The target is GLRX1 from Hepatospora eriocheir.

Target sequence: MTDNKEKLEINNESIKDTLVYYKEKLFTKSNKCNTEYYDMIKLKYKDIPTTFIVSKEGCPYCTKTFIIMNSNGIKYKIYDKIKDKEFSDYVKNVTSHHTFPKIFLNKTFIGGHSELTNININDFIK

Starting antibody Fv, numbered sequentially along each chain: VH: EVKLQESGPSLVKPSQTLSLTCSVTGDPDTVHNWSWIRQFPGNRLEYMGFVVYNGNTLYNPSLKSRISITRDTSKNQYYLDLNSVTTEDTAVYYCANFNFDYWGQGTTVTVSS VL: DIELTQSPATLSVTPGNSVSISCRASQSLNSKNLRIQLFWYQQKSHESPRLLIKYGSTLESGIPSRFSGSGSGTDFTLSINSVETEDLAVYFCQQGRDLPYTFGGGTKLEIK

In silico complex, binder last:
Amino acid sequence: MTDNKEKLEINNESIKDTLVYYKEKLFTKSNKCNTEYYDMIKLKYKDIPTTFIVSKEGCPYCTKTFIIMNSNGIKYKIYDKIKDKEFSDYVKNVTSHHTFPKIFLNKTFIGGHSELTNININDFIK
Amino acid sequence: EVKLQESGPSLVKPSQTLSLTCSVTGDPDTVHNWSWIRQFPGNRLEYMGFVVYNGNTLYNPSLKSRISITRDTSKNQYYLDLNSVTTEDTAVYYCANFNFDYWGQGTTVTVSS
Amino acid sequence: DIELTQSPATLSVTPGNSVSISCRASQSLNSKNLRIQLFWYQQKSHESPRLLIKYGSTLESGIPSRFSGSGSGTDFTLSINSVETEDLAVYFCQQGRDLPYTFGGGTKLEIK
Repeated sequence: MTDNKEKLEINNESIKDTLVYYKEKLFTKSNKCNTEYYDMIKLKYKDIPTTFIVSKEGCPYCTKTFIIMNSNGIKYKIYDKIKDKEFSDYVKNVTSHHTFPKIFLNKTFIGGHSELTNININDFIK
Repeated sequence: EVKLQESGPSLVKPSQTLSLTCSVTGDPDTVHNWSWIRQFPGNRLEYMGFVVYNGNTLYNPSLKSRISITRDTSKNQYYLDLNSVTTEDTAVYYCANFNFDYWGQGTTVTVSS
Repeated sequence: DIELTQSPATLSVTPGNSVSISCRASQSLNSKNLRIQLFWYQQKSHESPRLLIKYGSTLESGIPSRFSGSGSGTDFTLSINSVETEDLAVYFCQQGRDLPYTFGGGTKLEIK
């Protein structure tokens, strides 16, 4: 009962089981806690920032998202569908979010542009 | 630490294309979203548009048919092209970051025959 | 387009006195998903604009504390406490809520 998360990085089979567990746990929750997606991605990608956007070239909603982030003085990293394909595909798989942008704000998976426009952004600004 | 400098011709004839370059020096690790702003005689400022790191642009609708903002990330340079200029395009042209806390020194462009 | 109207167009002030500059927006600049998108700039002769106040009231780093901003909705004020001779400049407000972003017409501060 336990701190299985720290021990699950010891072998390959338990890492796969951990990823399935997180995916199932996130799927069955109906609440608004999206920080578990970030934690799952962080297990594989140790150097990701707490605020980032997965985007694609020529995406109008991505541009609108950048405007919102910039206008609030929020620093963020941009990952690209093509240039960062492996990461982009992994984020798609973890979140089950298939459109662009995919927005992480202070470790919280917001969703896309529509979800960003519906939050109180001051709740997420440090 | 970030510095911006505009360059290009100071005189352009009517109907030609005005082409300007913004050169950025300083910490290249910072993500840069760059805007062009112009200031007419009489001090009126006009926002022209921006380009995002990934190449996406958004333009002032009053200029949309005439304006193009592009980038060359290998040179850390950002470009303004304004087509079909008239004497009413005479202004000081600035580049700035998106939030306007860094501005270039400005370059004066006169449109005259 | 959101129109910004600054008043007055020109101020003359004796050093040490205080002044206020008004910026009125044609639409509210309040927004649920954005901080208030009202900014103030100083432009001295032959220089580019310099950001003073962001988000209506937040002082930019490196700007003297005699500058302050206030307001919400459509009515905003830049205040300069104890004006100094180096404050001779044109002051602009700017909105960033709706594209195209727009600037006020400017207020020229003259020193007596």

All structures and binding outcomes here are computed predictions, not experimental measurements.

The first mutant carries light-chain R35V, in CDR-L1, where the arginine lies against target N72 and hydrogen-bonds to it through its own backbone. It scores about level with the starting design, which remains the incumbent. Valine keeps both the packing and the bond. A backbone hydrogen bond can survive a change of side chain, and arginine's length and charge seem to add little here.

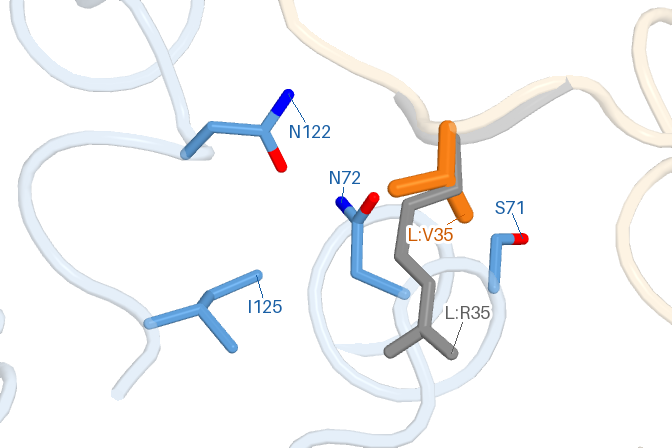
Light-chain R35V near target S71 and N72, with the old side chain gray, the new one orange and target residues blue. The close-ups each come from a single predicted structure, whose polar contacts are dashed; only those that persist from model to model count as bonds in the text.

The next mutant combines heavy-chain F50V and F98I with light-chain Y101M. F50, in CDR-H2, rests on target T63 and I67; F98, in CDR-H3, rests on target I67 and N70; and Y101, in CDR-L3, only grazes target I67 and S71. Predicted binding is essentially unchanged, and the incumbent stays. I98 covers the same residues as the phenylalanine, while V50 and M101 make no lasting contact. Elsewhere, heavy-chain Y53 picks up target F66 and light-chain K32 picks up target N118. The three original rings appear dispensable as a group, though gains may be masking losses.

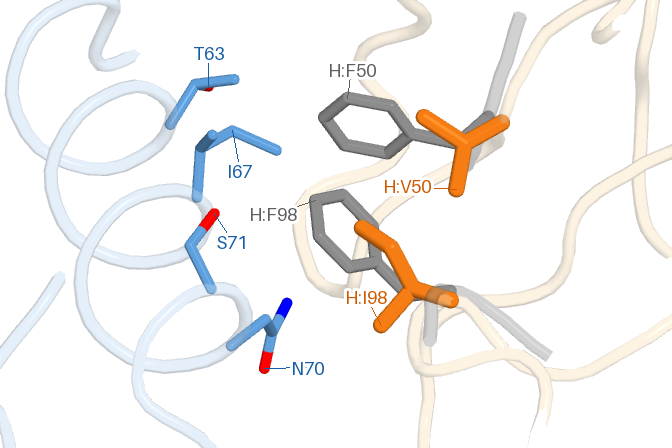
Heavy-chain F98I and F50V with target T63, I67, N70 and S71.

Light-chain G96Y places a large ring in CDR-L3, where the glycine just brushes target S71. The calculation strongly disfavors it, and it is dropped. No reliable bound arrangement emerges, so there are no new contacts to inspect. Glycine fits tight spaces and allows unusual backbone angles, so tyrosine may crowd or distort the loop.

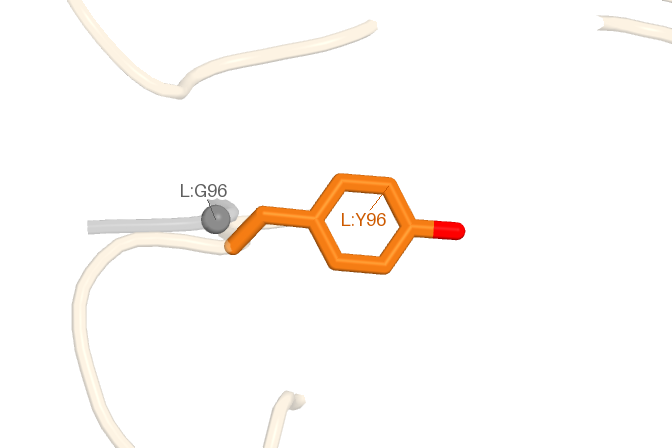
Light-chain G96Y, with no target residue near enough to be drawn.

Three light-chain substitutions come together in L34Y, G56A and Y101W. L34, in CDR-L1, touches target I68; G56, in CDR-L2, has no stable contact; and Y101 skims target I67 and S71. Predicted affinity falls, so the starting design stands. The complex again cannot be modelled with confidence. Each substitution adds bulk, which could cause crowding, but none can be blamed individually.

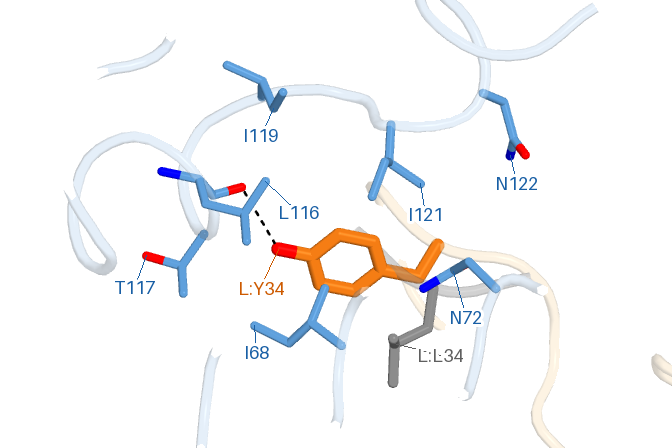
Light-chain L34Y among target I68, N72, L116, T117, I119 and I121.

Heavy-chain N33L changes a CDR-H1 asparagine that makes only glancing contact with target N70 and Y76. This mutant scores above the starting design and becomes the incumbent. The leucine settles on target F66, and heavy-chain Y53 now also reaches that ring and hydrogen-bonds to target S55 and D80. Heavy-chain N56 gives up its bond to the target G58 backbone, and light-chain L34 leaves target I68. The likely gain comes from covering an aromatic surface with a nonpolar side chain in place of an underused amide.

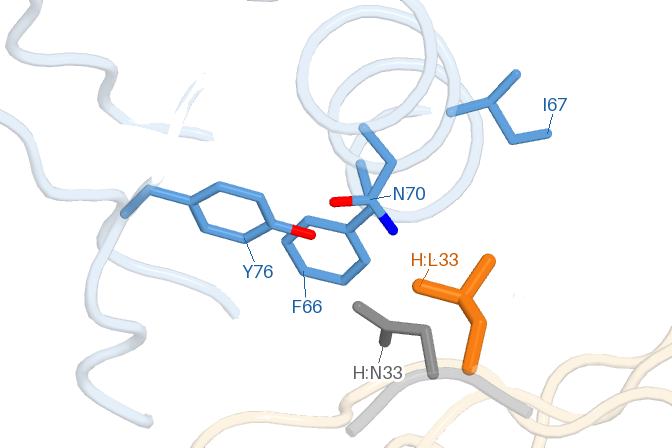
Heavy-chain N33L with target F66, I67, N70 and Y76.

In CDR-L2, light-chain Y55T shortens a tyrosine that hydrogen-bonds to the backbone of target G73. Predicted binding is weaker, and the substitution is not kept. Threonine makes no consistent contact with the target. It has a hydroxyl too, but probably holds it too near its own backbone to span the gap.

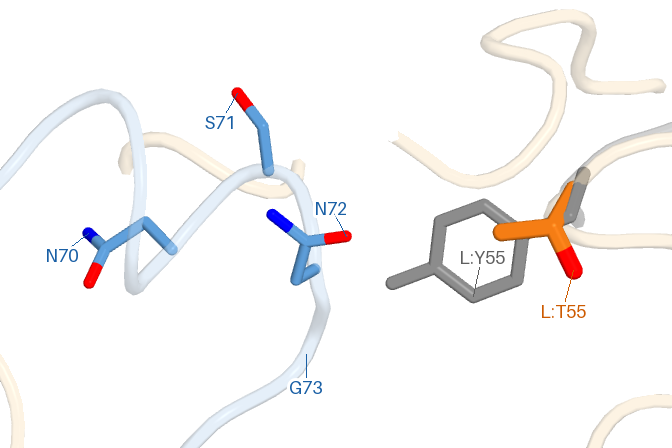
Light-chain Y55T beside target N70, S71, N72 and G73.

Heavy-chain N56P alters a CDR-H2 residue that lies against target G58 and hydrogen-bonds to target T63 and the backbone of target C59. The mutant scores below the incumbent and is set aside. Proline only brushes target G58 and T63, and heavy-chain N54 loses its backbone bond to G58, although light-chain L34 regains target I68. Proline has no amide side chain and restricts the backbone, so it probably cannot supply the polar partners this part of the target needs.

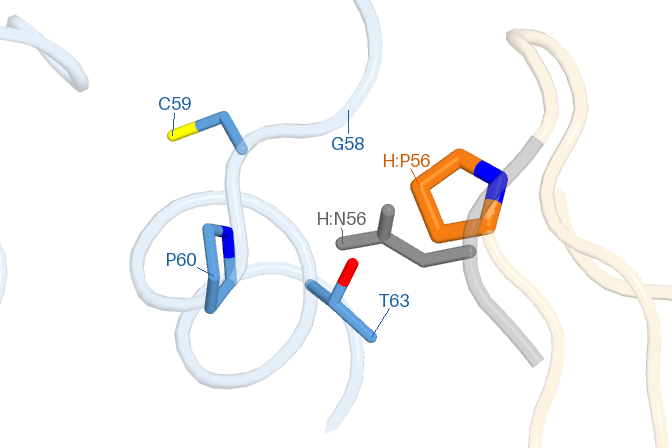
Heavy-chain N56P with target G58, C59, P60 and T63.

Heavy-chain F50W enlarges the ring that sits on target T63 and I67. It is predicted to diminish binding, so phenylalanine stays. Tryptophan touches the same residues, while heavy-chain Y53 loses its hydrogen bond to target D80. Since valine was tolerated here in a combined mutant, the site may have little need for bulk and limited room for more, though the contacts alone do not establish the cause.

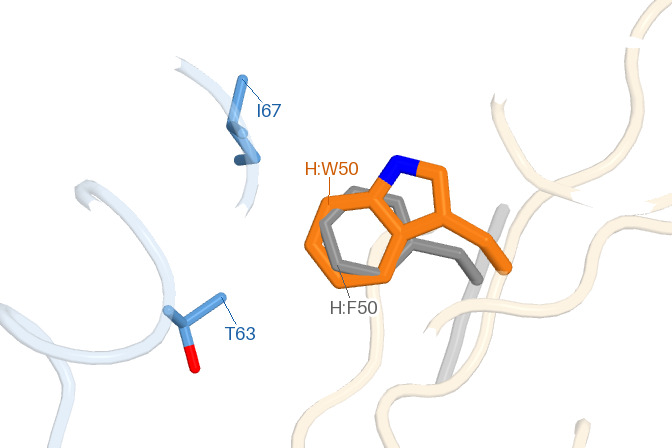
Heavy-chain F50W against target T63 and I67.

Heavy-chain Y53I replaces a CDR-H2 tyrosine that hydrogen-bonds to target S55 and D80 and leans on target F66 and I78. Predicted affinity holds roughly steady, and the incumbent is retained. Isoleucine keeps none of those contacts, and the backbone of target G58 trades its bond with heavy-chain N54 for one with heavy-chain N56. The contacts do not explain why so much can be lost so cheaply. One possibility is that the tyrosine's hydrogen bonds only repay the cost of displacing water.

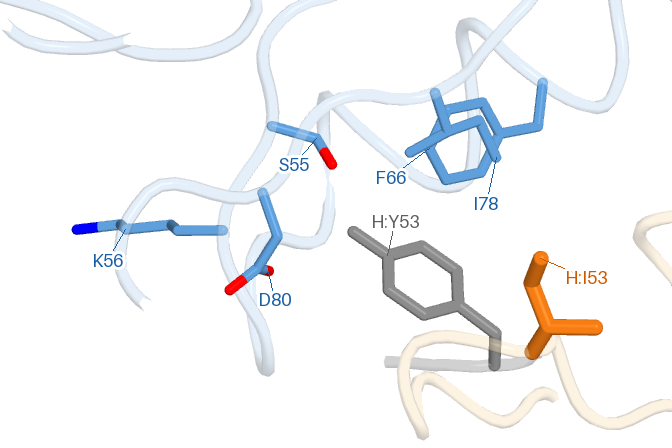
Heavy-chain Y53I with target S55, F66, I78 and D80.

Light-chain L34F puts a ring in place of a leucine that, in the incumbent, rests on target S71. The calculation shows no clear preference, and leucine is kept. Phenylalanine reaches target I68, N72, T117 and I121, while light-chain N33 gains target I119 and N120 and heavy-chain T30 gains target K75. However, heavy-chain N54 and N56 lose their contacts with target G58, and heavy-chain framework residue R71 loses a salt bridge to target E57. Gains on one side plausibly cancel losses on the other. A ring can evidently fit here, so the earlier mutant containing L34Y is no argument against all aromatics.

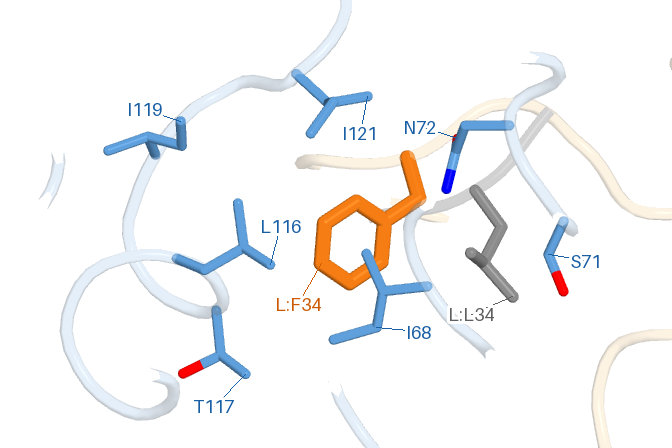
Light-chain L34F among target I68, S71, N72, T117 and I121.

Heavy-chain Y53S trades the tyrosine touching target S55, F66, I78 and D80 for a small polar residue. It scores about the same as the incumbent and is not adopted. Serine makes no lasting contact, and the neighbors adjust: heavy-chain L33 gains target N70, heavy-chain N56 exchanges packing on target G58 for a hydrogen bond to its backbone, and light-chain L34 gains target I68. The heavy-chain N54 bond to target G58 and the heavy-chain R71 bridge to target E57 disappear. With both isoleucine and serine tolerated, the tyrosine seems to contribute less than its contacts suggest.

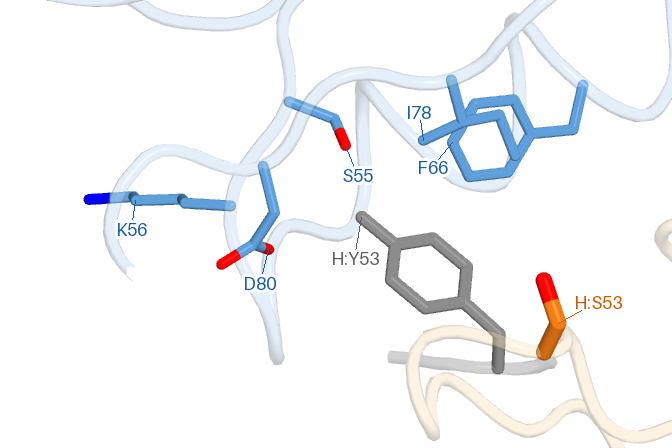
Heavy-chain Y53S with target S55, F66, I78 and D80.

Heavy-chain L58Y changes a CDR-H2 leucine that has no regular contact with the target. The calculation favors it, and it joins N33L in the new incumbent. The tyrosine has no regular contact either, so the interface offers no explanation. An indirect effect, such as steadying the loop, is possible.

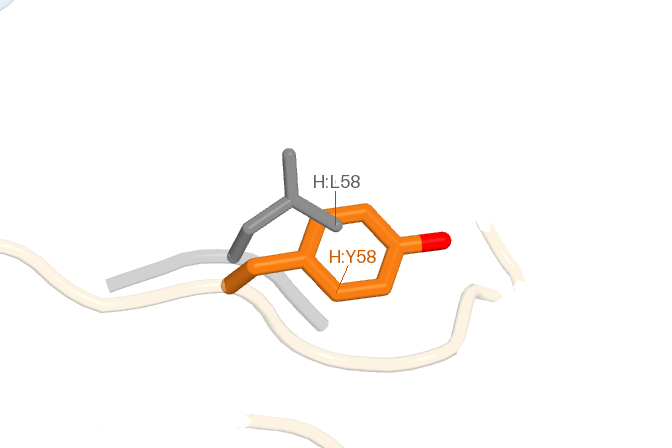
Heavy-chain L58Y, with no target residue within drawing range.

In CDR-H1, heavy-chain T30Y replaces a threonine with no persistent hold on the target. Predicted affinity rises, and this mutant takes over as the incumbent. The tyrosine lies across target K75, Y76 and K77. Lysines have long hydrocarbon stems beneath their charged tips, so this stretch probably offers a broad ring a surface that threonine was too short to use.

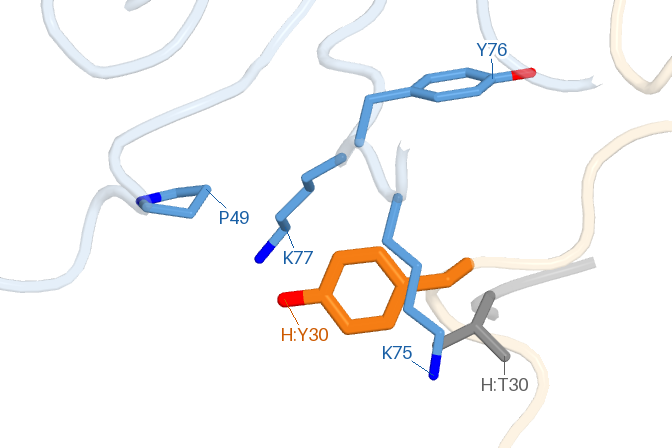
Heavy-chain T30Y with target K75, Y76 and K77.

Heavy-chain N99G removes a CDR-H3 side chain that nestles against target N70 and hydrogen-bonds to both its backbone and its side chain. Predicted binding is much weaker, and the asparagine stays. Glycine has no stable contact with the target. The lost hydrogen bonds are a likely cause, although the missing bulk or a floppier loop could also matter.

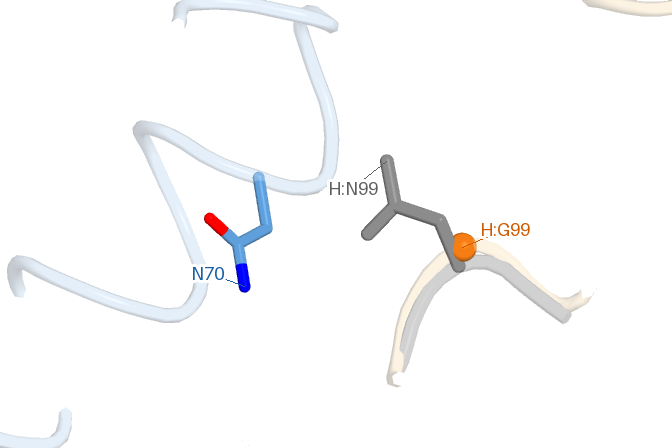
Heavy-chain N99G beside target N70.

Heavy-chain N99I swaps the same partner of target N70 for a nonpolar residue of similar size. It scores far below the incumbent and is discarded. Isoleucine touches target S71 instead, light-chain Y55 gains target N72, and heavy-chain Y53 loses its bond to target D80. Taken with the glycine result, this suggests that filling the space is not enough, and that the amide's pairing with target N70 is what counts.

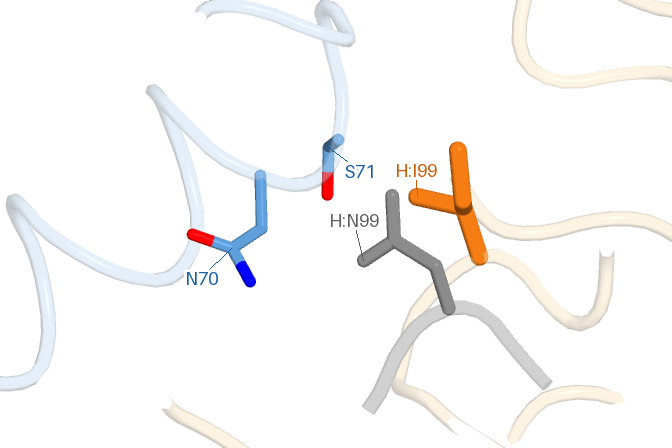
Heavy-chain N99I with target N70 and S71.

Another mutant joins heavy-chain D29E to light-chain K32G and T58I. D29, in CDR-H1, grazes target Y76, while K32, in CDR-L1, and T58, in CDR-L2, have no dependable contacts. The combination is predicted to boost binding, and all three pass into the incumbent. E29 lies against target K77 and forms a salt bridge with it. G32 and I58 remain out of steady contact, and light-chain N33 loses hydrogen bonds to target N72 and T117. Glutamate's extra methylene plausibly brings its charge within reach of the lysine, but no mutant separates this from the light-chain substitutions.

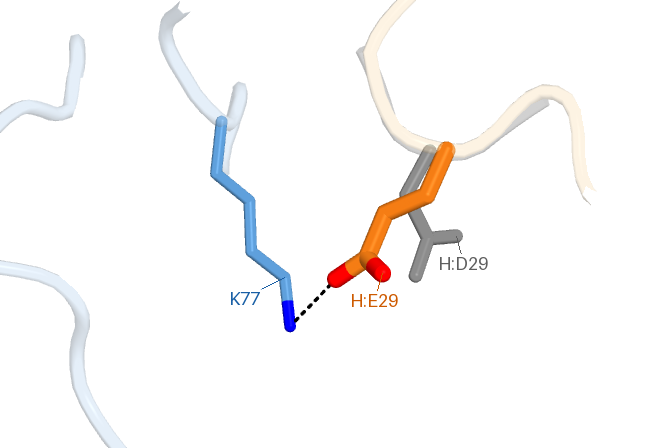
Heavy-chain D29E near target K77, with the old binder superimposed on the new pose.

Heavy-chain Y53L and T57A are paired with light-chain S31E. Y53 hydrogen-bonds to target S55 and D80 and packs against target S55, F66 and I78; T57, also in CDR-H2, brushes target L8; and S31, in CDR-L1, rests on target K23. Predicted affinity falls sharply, and the incumbent holds. None of the new residues keeps a stable contact, the antibody shifts on the target, and heavy-chain N56 stops packing on target T63. Even the glutamate finds no salt bridge with target K23. Heavy-chain position 53 tolerated other replacements in an earlier incumbent, so Y53L cannot be assumed responsible; the other substitutions or the combination may cause the shift.

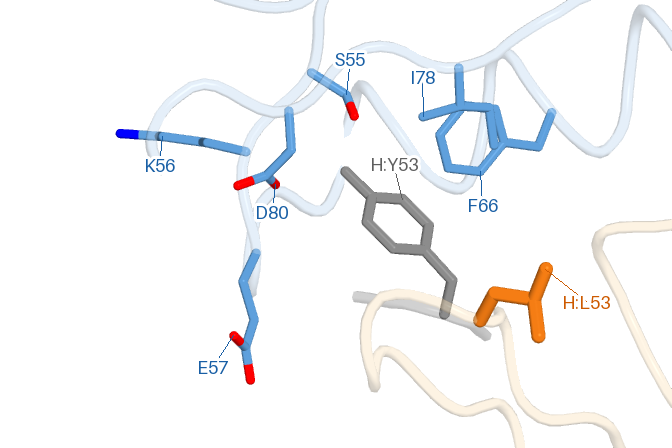
Heavy-chain Y53L with target S55, F66, I78 and D80.

The best design overall carries heavy-chain D29E, T30Y, N33L and L58Y with light-chain K32G and T58I. It scores far above the starting design, and its interface is modelled with confidence.

Final sequence: VH: EVKLQESGPSLVKPSQTLSLTCSVTGDPEYVHLWSWIRQFPGNRLEYMGFVVYNGNTYYNPSLKSRISITRDTSKNQYYLDLNSVTTEDTAVYYCANFNFDYWGQGTTVTVSS VL: DIELTQSPATLSVTPGNSVSISCRASQSLNSGNLRIQLFWYQQKSHESPRLLIKYGSILESGIPSRFSGSGSGTDFTLSINSVETEDLAVYFCQQGRDLPYTFGGGTKLEIK

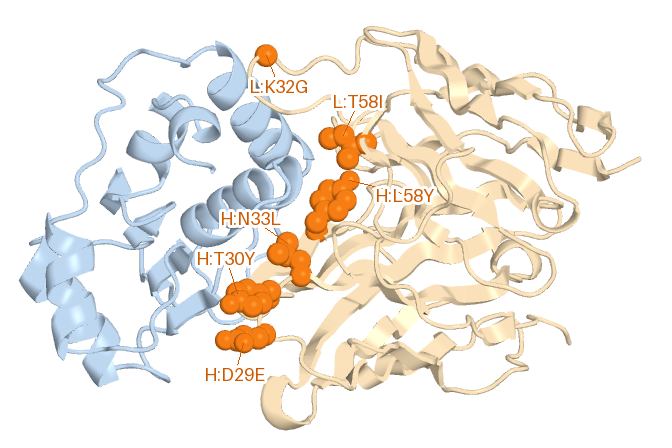
The whole final complex, with the target pale blue, the binder pale orange and side chains that differ from the start as orange spheres.

The predictions favor a binder that meets the target's polar groups with side chains of the right reach. The clearest case is asparagine at heavy-chain 99, paired with target N70. Asparagine at heavy-chain 56, for target C59 and T63, and tyrosine at light-chain 55, for the target backbone at S71 and G73, are also worth keeping. Around these, the calculation favors a nonpolar leucine at heavy-chain 33 on target F66 and an aromatic ring at heavy-chain 30 across target K75 to K77. Glutamate at heavy-chain 29 suits target K77, though it was tested only in combination, and tyrosine at heavy-chain 58 helps for reasons the contacts do not reveal.

Heavy-chain 53 and light-chain 34 and 35 tolerate the single substitutions tried. The predictions argue against removing the heavy-chain 99 amide, putting proline at heavy-chain 56, shortening light-chain 55, enlarging heavy-chain 50 to tryptophan, or replacing light-chain G96 with a bulky ring.